# Substitutions in a nanobody against 5-carboxymethyl-2-hydroxymuconate Delta-isomerase

The target was 5-carboxymethyl-2-hydroxymuconate Delta-isomerase from Cohaesibacter.

Target sequence: MPHMIITYAREIEDKTDIKALVKSVWDTAEKSGLFTPAAIKSRALPVDAFVTGGTYKPFVHIDAKMFAGRTVEQKQTLIAALRETVSAAVGSGVSVSVEAIDMDKACYTKN

Starting nanobody, numbered sequentially along the chain: QVQLVESGGGLVQPGRSLRLSCAASGYTSSLGWMAWYRQAPGKQRELVASILGNGFKRYADSVKGRFTISRDNGKNTVYLQMNSLKPEDTAVYYCNVGWGGYWGQGTQVTVSS

Computed backbone of the complex, before any changes:
């Protein structure tokens, strides 16, 4: 059920292997112990048009969607770990943000 | 079936050190989440430090630079090295393991002149 949805400025592809980044985000979520490994999905979506800070600083943002029930502290630790994973991959010139988002289990399904 | 054995608490003078440990047994899978919480009299239980299976660590601001969390995956044990102890660190310390939330019984730490 957890979805790690990476939105990123296209230009970071010049210095970053995006498939490796997606894998590293998956690995960090798996190592958190907060999820069943087989249920973890990680993906990346490029953005060609964006404005940041008036100077077009590139960015990466993760929506870490999961069912409600983890504590605030567990979510805070996970999103800090994900931020570090992405920051290590993309370097200090990239704005990195992560948000934990609770999903309603009653409004979710999969096969 | 999961049992947690906490140890290492006690009475110490300010500026001294203690090392807490919490050994987990009776588990059937890897424990990814491990953490230390504390609760002072009349206060809410608060996170002190957490550590993930990949070694990523997080600390409360009040203990950053003084406390170090670590784990031994071979022993399923989580540790808290507490240096430069202050009277405001006085609390019952609890380990918390597994995302479903197994709790230890607590160990008292008292920092007093």
């Amino acid at each position: 059920m957890p979805h790690m949805i990476i939105t990123y400025a296209r230009e970071i592809e010049d210095k970053t292997d995006i498939k490796a980044l997606v894998k590293s985000v998956w690995d960090t979520a798996e190592k958190s112990g907060l999820f069943t490994p087989a249920a973890i999905k990680s993906r990346a979506l490029p953005v060609d048009a964006f404005v940041t800070g008036g100077t077009y600083k590139p960015f990466v943002h993760i929506d870490a969607k999961m069912f409600a029930g983890r504590t605030v502290e567990q979510k805070q630790t996970l999103i800090a770990a994900l931020r570090e994973t992405v920051s290590a991959a993309v370097g200090s010139g990239v704005s990195v943000s992560v948000e934990a988002i609770d999903m309603d289990k009653a409004c979710y399904t999969k096969n | 079936q999961v049992q947690l054995v906490e140890s290492g608490g006690g009475l110490v003078q300010p500026g001294r050190s203690l090392r807490l440990s919490c050994a987990a047994s009776g588990y059937t899978s890897s424990l990814g989440w491990m953490a230390w919480y504390r609760q002072a009299p009349g206060k809410q239980r608060e996170l002190v430090a957490s550590i993930l299976g990949n070694g990523f660590k997080r600390y409360a601001d009040s203990v950053k630079g003084r406390f170090t969390i670590s784990r031994d995956n071979g022993k399923n044990t989580v540790y808290l090295q507490m240096n430069s102890l202050k009277p405001e660190d006085t609390a019952v310390y609890y380990c918390n393991v597994g995302w479903g939330g197994y709790w230890g019984q607590g160990t008292q730490v008292t920092v007093s002149s």

All structures and changes in binding described here were predicted by a computational model, not measured.

## CDR3, CDR1 and the aromatic residue of CDR2

The first variant, G101K in CDR3, ranked far worse than the starting design, which served as the template. The nanobody's Gly101 had no consistent contact with the target, yet with lysine there the complex could not be modelled reliably. The contacts did not explain this.

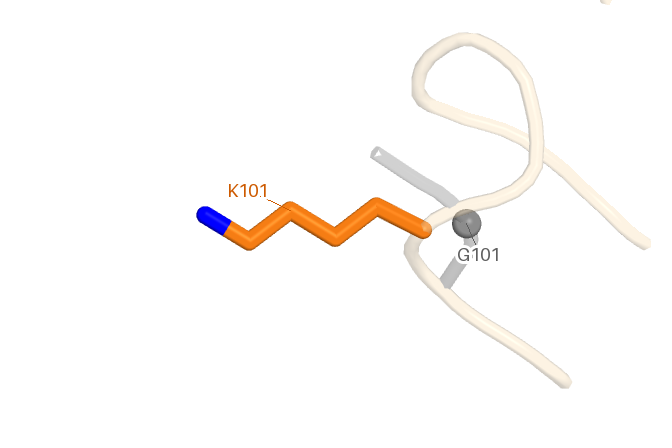
G101K overlaid on the template's pose, with the old side chain gray and the new one orange; target residues, otherwise blue, are too distant to be drawn. Throughout, dashed lines are the polar contacts of just the one model drawn; the text follows the consensus of the predictions, so the two can differ.

Pairing G32L in CDR1 with G98H in CDR3 made predicted binding much weaker. The nanobody's Gly32 had grazed target Lys31, Ser32 and Gly33, while its Gly98 had just reached target Gln74. The variant had no dependable placement, perhaps because one or both larger side chains lacked room.

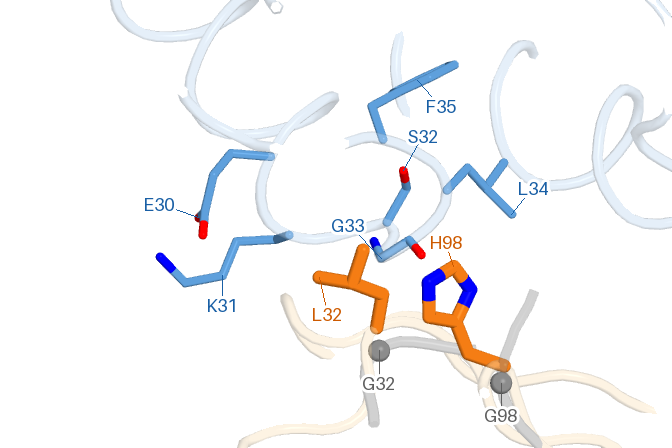
G32L and G98H overlaid on the template's pose, beside target Glu30 through Phe35.

F56W in CDR2 was predicted to be strongly deleterious. The nanobody's Phe56 had lain against target Thr77, Ala80, Ala81 and Glu84, a helical patch whose small alanines suit a flat ring. With tryptophan the binding mode became uncertain, suggesting that its fused rings were too large for the site.

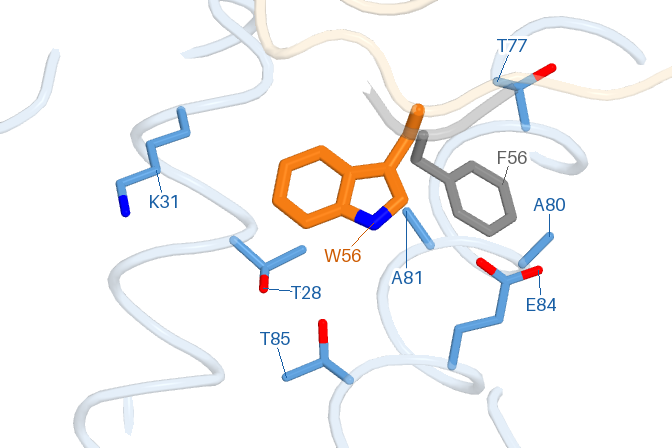
F56W with target residues including Thr77, Ala80, Ala81 and Glu84.

With G32W alone, predicted affinity was far lower. The light contact of the nanobody's Gly32 with target Lys31, Ser32 and Gly33 gave way to an unreliable complex. Glycine has no side chain, which probably let CDR1 approach the point where this target helix ends in a loop.

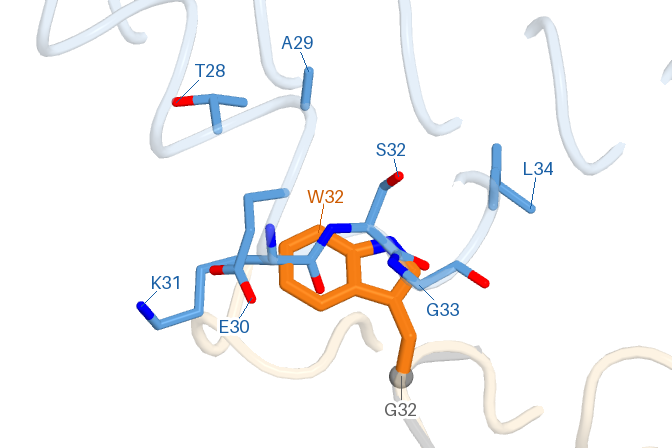
G32W overlaid on the template's pose, beside target Thr28 through Leu34.

The next variant combined W33Y in CDR1 with G101K, ranked better and became the template. The nanobody's Trp33 had rested against target Glu73, Gln74 and Thr77, whereas its smaller Tyr33 only brushed target Ser32 and Glu73. Its Lys101 found no lasting partner.

Other contacts shifted too. The nanobody's Asn54 and Arg58 gained hydrogen bonds to target Thr28 and Thr77, respectively, and its Trp99 settled against that same Thr77. Meanwhile, its Leu47 left target Glu73, its Ser50 stopped hydrogen-bonding to target Thr77, and its Phe56 lost contact with that threonine. Only W33Y separated this variant from G101K alone, so tyrosine was favored when Lys101 was present, possibly by letting the interface resettle. Whether the lysine contributed remained unknown.

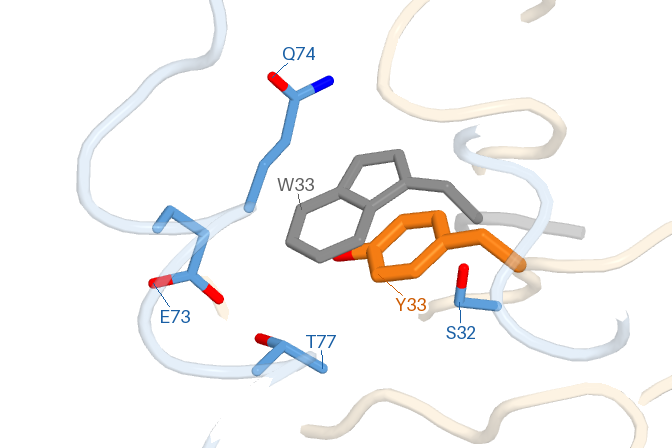
W33Y with target Ser32, Glu73, Gln74 and Thr77.

## CDR2 and its neighboring loops

G53A in CDR2 was predicted to be neutral and was not kept. The nanobody's Ala53 preserved glycine's backbone-to-backbone hydrogen bond with target Lys31 and added packing against that residue. A methyl group apparently fitted, but the extra contact brought no clear advantage.

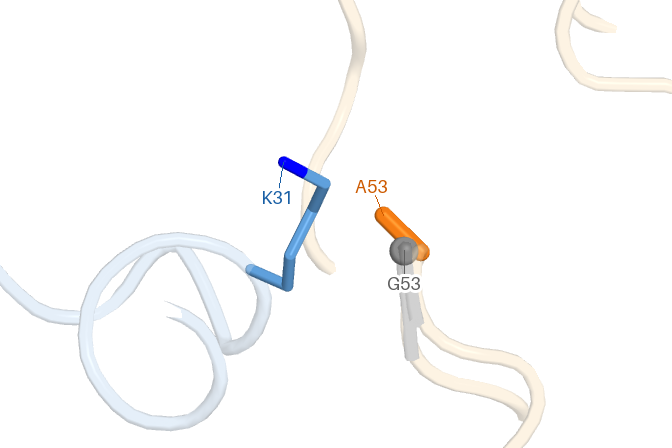
G53A beside target Lys31.

Y33W together with G100K in CDR3 ranked far worse. The nanobody's Tyr33 had lightly touched target Ser32 and Glu73, and its Gly100 had no regular partner. The variant could not be placed with confidence. It recreated the first variant's Trp33 and Lys101 pairing, a plausible cause, although the added lysine may also have mattered.

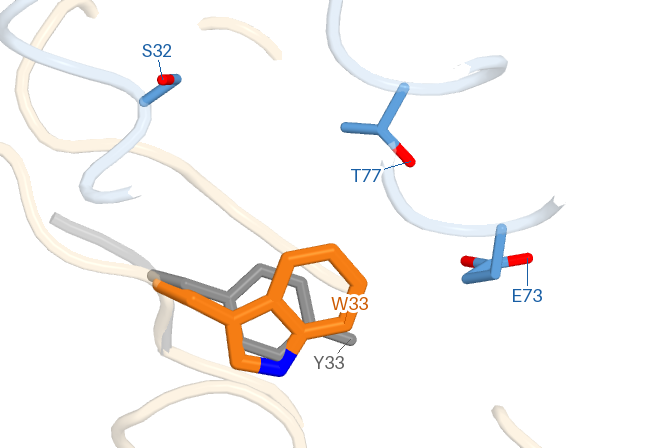
Y33W overlaid on the template's pose, with target Ser32, Glu73 and Thr77.

Predicted binding was essentially unchanged by F56Y, so the template kept Phe56. Both rings lay against target Ala80, Ala81 and Glu84. The patch seemed to accept a six-membered ring with or without a hydroxyl.

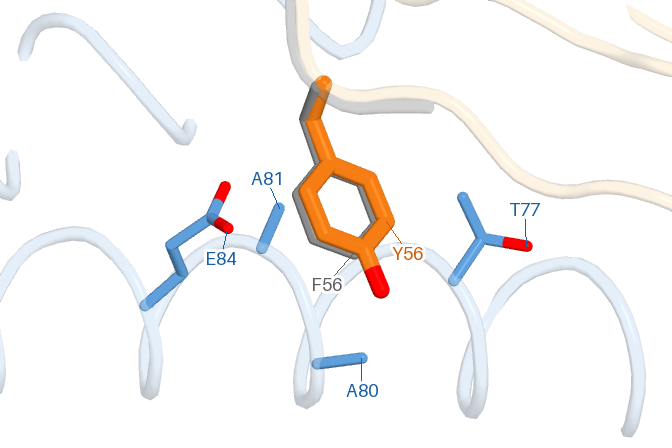
F56Y with target Thr77, Ala80, Ala81 and Glu84.

Combining L52I and F56W in CDR2 gave much lower predicted affinity. The nanobody's Leu52 had bridged target Ser32 and Thr77, and its Phe56 had covered the alanine patch, but the variant had no reliable binding mode. F56W alone had done likewise in the starting design, so the effect of isoleucine's different branching could not be judged.

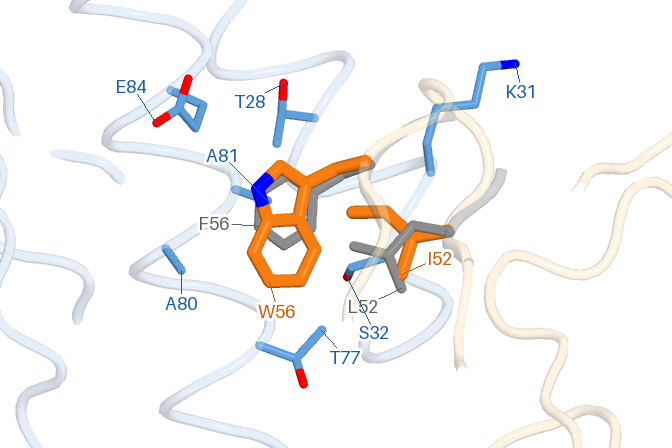
L52I and F56W with target residues including Ser32, Thr77, Ala80, Ala81 and Glu84.

G32L with N54E in CDR2 was predicted to be highly deleterious. The nanobody's Gly32 had skimmed target Lys31 through Gly33, while its Asn54 had hydrogen-bonded to target Thr28 and leaned on target Lys31. No trustworthy complex emerged. Glutamate might have paired with that lysine, but its length or charge, or leucine's bulk, may have disrupted the fit.

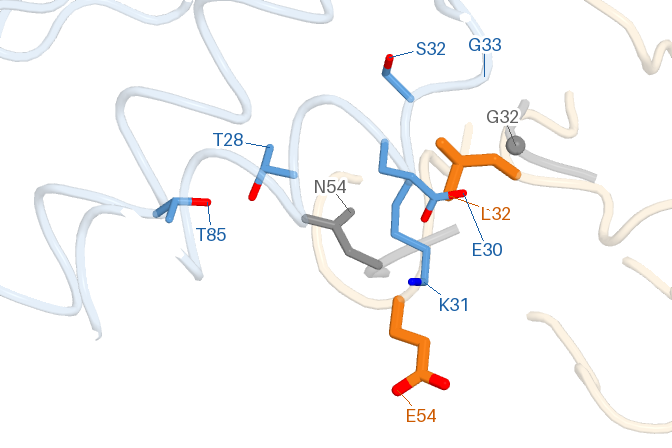
G32L and N54E overlaid on the template's pose, with target residues including Thr28, Lys31, Ser32 and Gly33.

A variant carrying G32W and the CDR2 substitution R58S ranked far worse. Its placement was uncertain. Serine was probably too short to replace the nanobody's Arg58, which had hydrogen-bonded to and rested against target Thr77. However, crowding by tryptophan near target Lys31 through Gly33 could have sufficed.

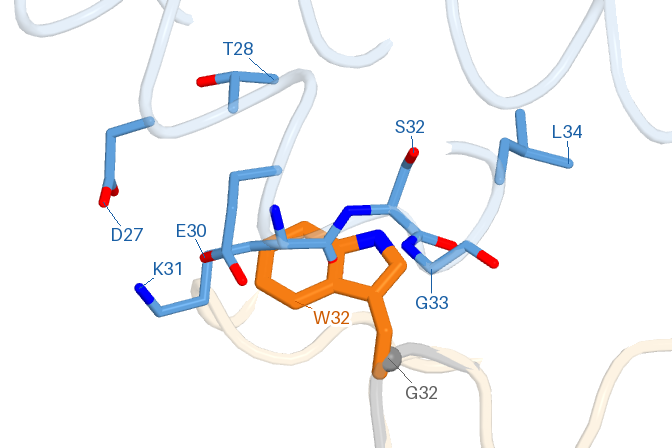
G32W overlaid on the template's pose, with target residues including Lys31, Ser32, Gly33 and Leu34.

## Along CDR2 and back to CDR1

K57A in CDR2 was predicted to be beneficial and was carried into the template. Neither Lys57 nor Ala57 of the nanobody consistently touched the target, so direct contacts offered no explanation. An indirect effect on its neighbors Phe56 and Arg58 was possible.

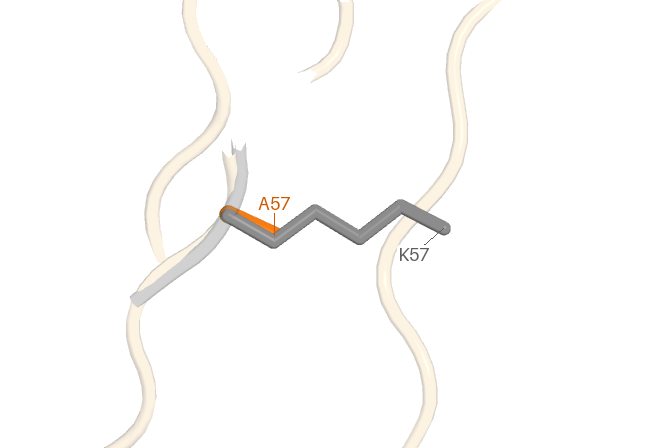
K57A, with no target residue near enough to be drawn.

Predicted binding became much weaker with L52Q and G53Y. The nanobody's Leu52 had nestled against target Ser32 and Thr77, and its Gly53 had hydrogen-bonded to the backbone of target Lys31. The variant lacked a well-defined binding mode. A polar amide replacing leucine, or a large ring beside that backbone bond, could each have been responsible.

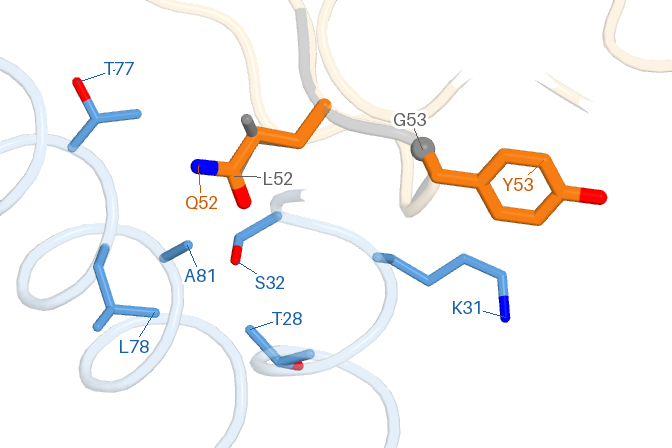
L52Q and G53Y overlaid on the template's pose, with target residues including Lys31, Ser32 and Thr77.

N54A ranked far worse. In this template the nanobody's Asn54 lay against target Lys31, without the earlier hydrogen bond to target Thr28. Trimming it to alanine nevertheless left the complex uncertain, suggesting that the amide supported either this packing or the shape of CDR2.

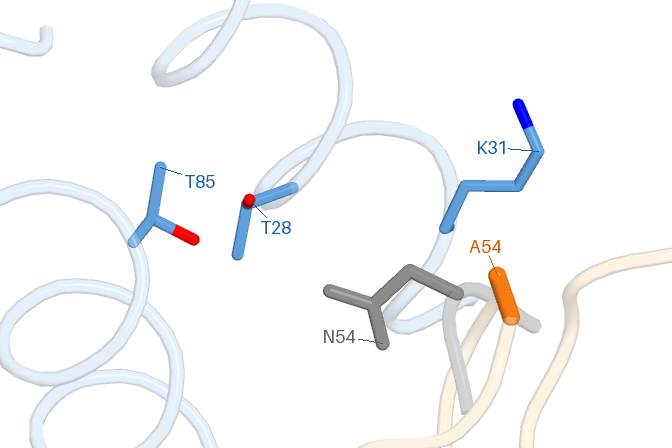
N54A overlaid on the template's pose, with target Thr28, Lys31 and Thr85.

For R58Y, predicted affinity was far lower. The nanobody's Arg58 had supplied both packing and a hydrogen bond to target Thr77, whereas Tyr58 kept no stable contact. The rigid ring probably could not reproduce the reach of arginine's flexible chain and hydrogen-bonding tip.

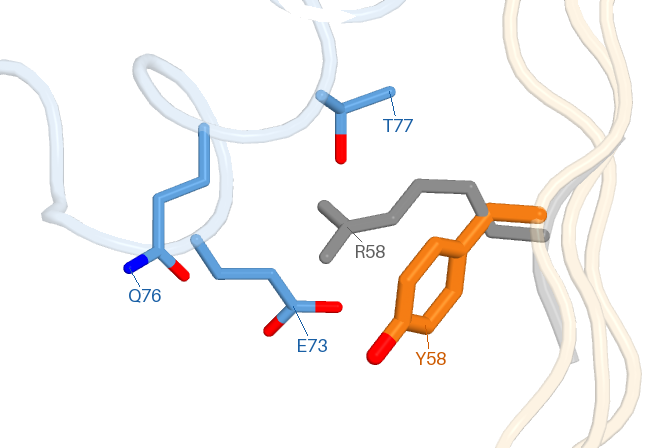
R58Y with target Glu73, Gln76 and Thr77.

G53S made predicted binding weaker. The nanobody's Ser53 kept the backbone hydrogen bond with target Lys31 and added another to that residue's backbone, so the contacts alone did not explain the decline. A new hydrogen bond may not repay the cost of stripping water from a hydroxyl or adjusting a loop.

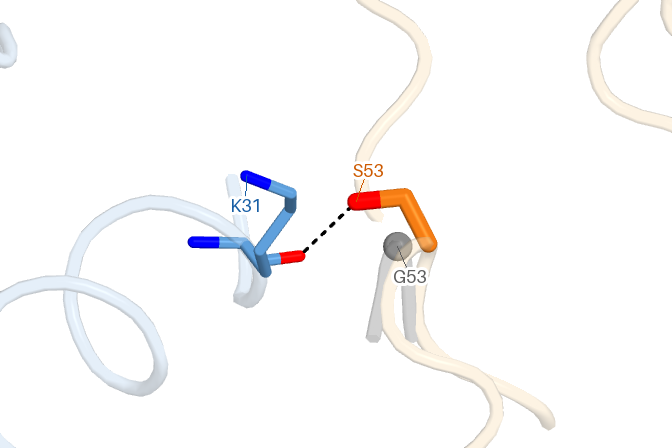
G53S beside target Lys31.

Together, Y33I and G53S were predicted to be strongly deleterious. The nanobody's Tyr33 had brushed target Ser32 and Glu73, and its Gly53 had hydrogen-bonded to target Lys31, but this variant could not be positioned reliably. The decline exceeded that of G53S alone, suggesting that branched isoleucine was a poor replacement for tyrosine's ring.

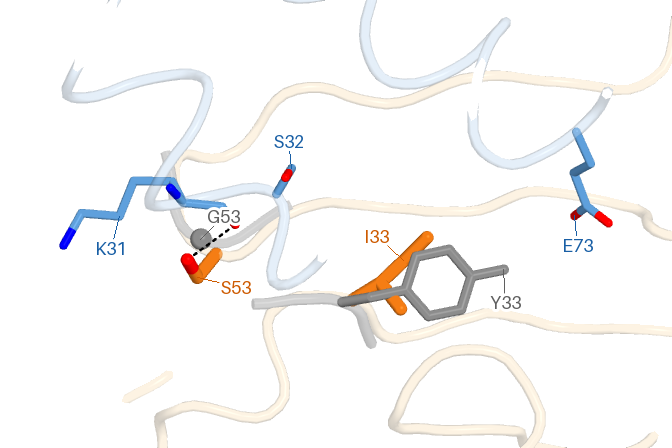
Y33I and G53S with target Lys31, Ser32 and Glu73.

## The whole interface

The best design carried W33Y, K57A and G101K. It ranked far better than the starting nanobody, and its interface was predicted with confidence.

Final sequence: QVQLVESGGGLVQPGRSLRLSCAASGYTSSLGYMAWYRQAPGKQRELVASILGNGFARYADSVKGRFTISRDNGKNTVYLQMNSLKPEDTAVYYCNVGWGKYWGQGTQVTVSS

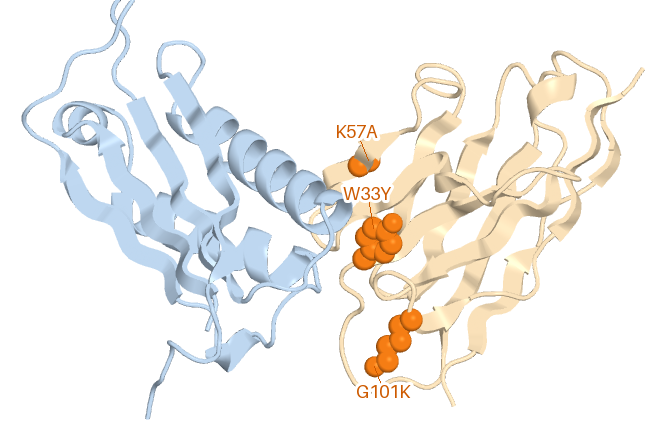
The final complex, with the target pale blue, the nanobody pale orange and the side chains that differ from the start as orange spheres.

The predictions favored an interface carried by CDR2 and by Trp99 of CDR3. In CDR2, they favored hydrophobic Leu52 against target Ser32 and Thr77, glycine or alanine at position 53 for the backbone bond to target Lys31, and Asn54 against that same lysine. Nanobody position 56 suited phenylalanine or tyrosine over target Ala80, Ala81 and Glu84, and position 58 suited arginine reaching target Thr77. The nanobody's Leu52 was never changed alone, and its Trp99 was never changed at all. That tryptophan hydrogen-bonded to the backbone of target Ser32 and lay against target Leu34, Gln74 and Thr77.

Outside these main contacts, the predictions favored Gly32, Tyr33 and Ala57 in the nanobody. They argued against bulk at its position 32, serine at 53, alanine at 54, tryptophan at 56, tyrosine at 58, and Lys101 alongside Trp33.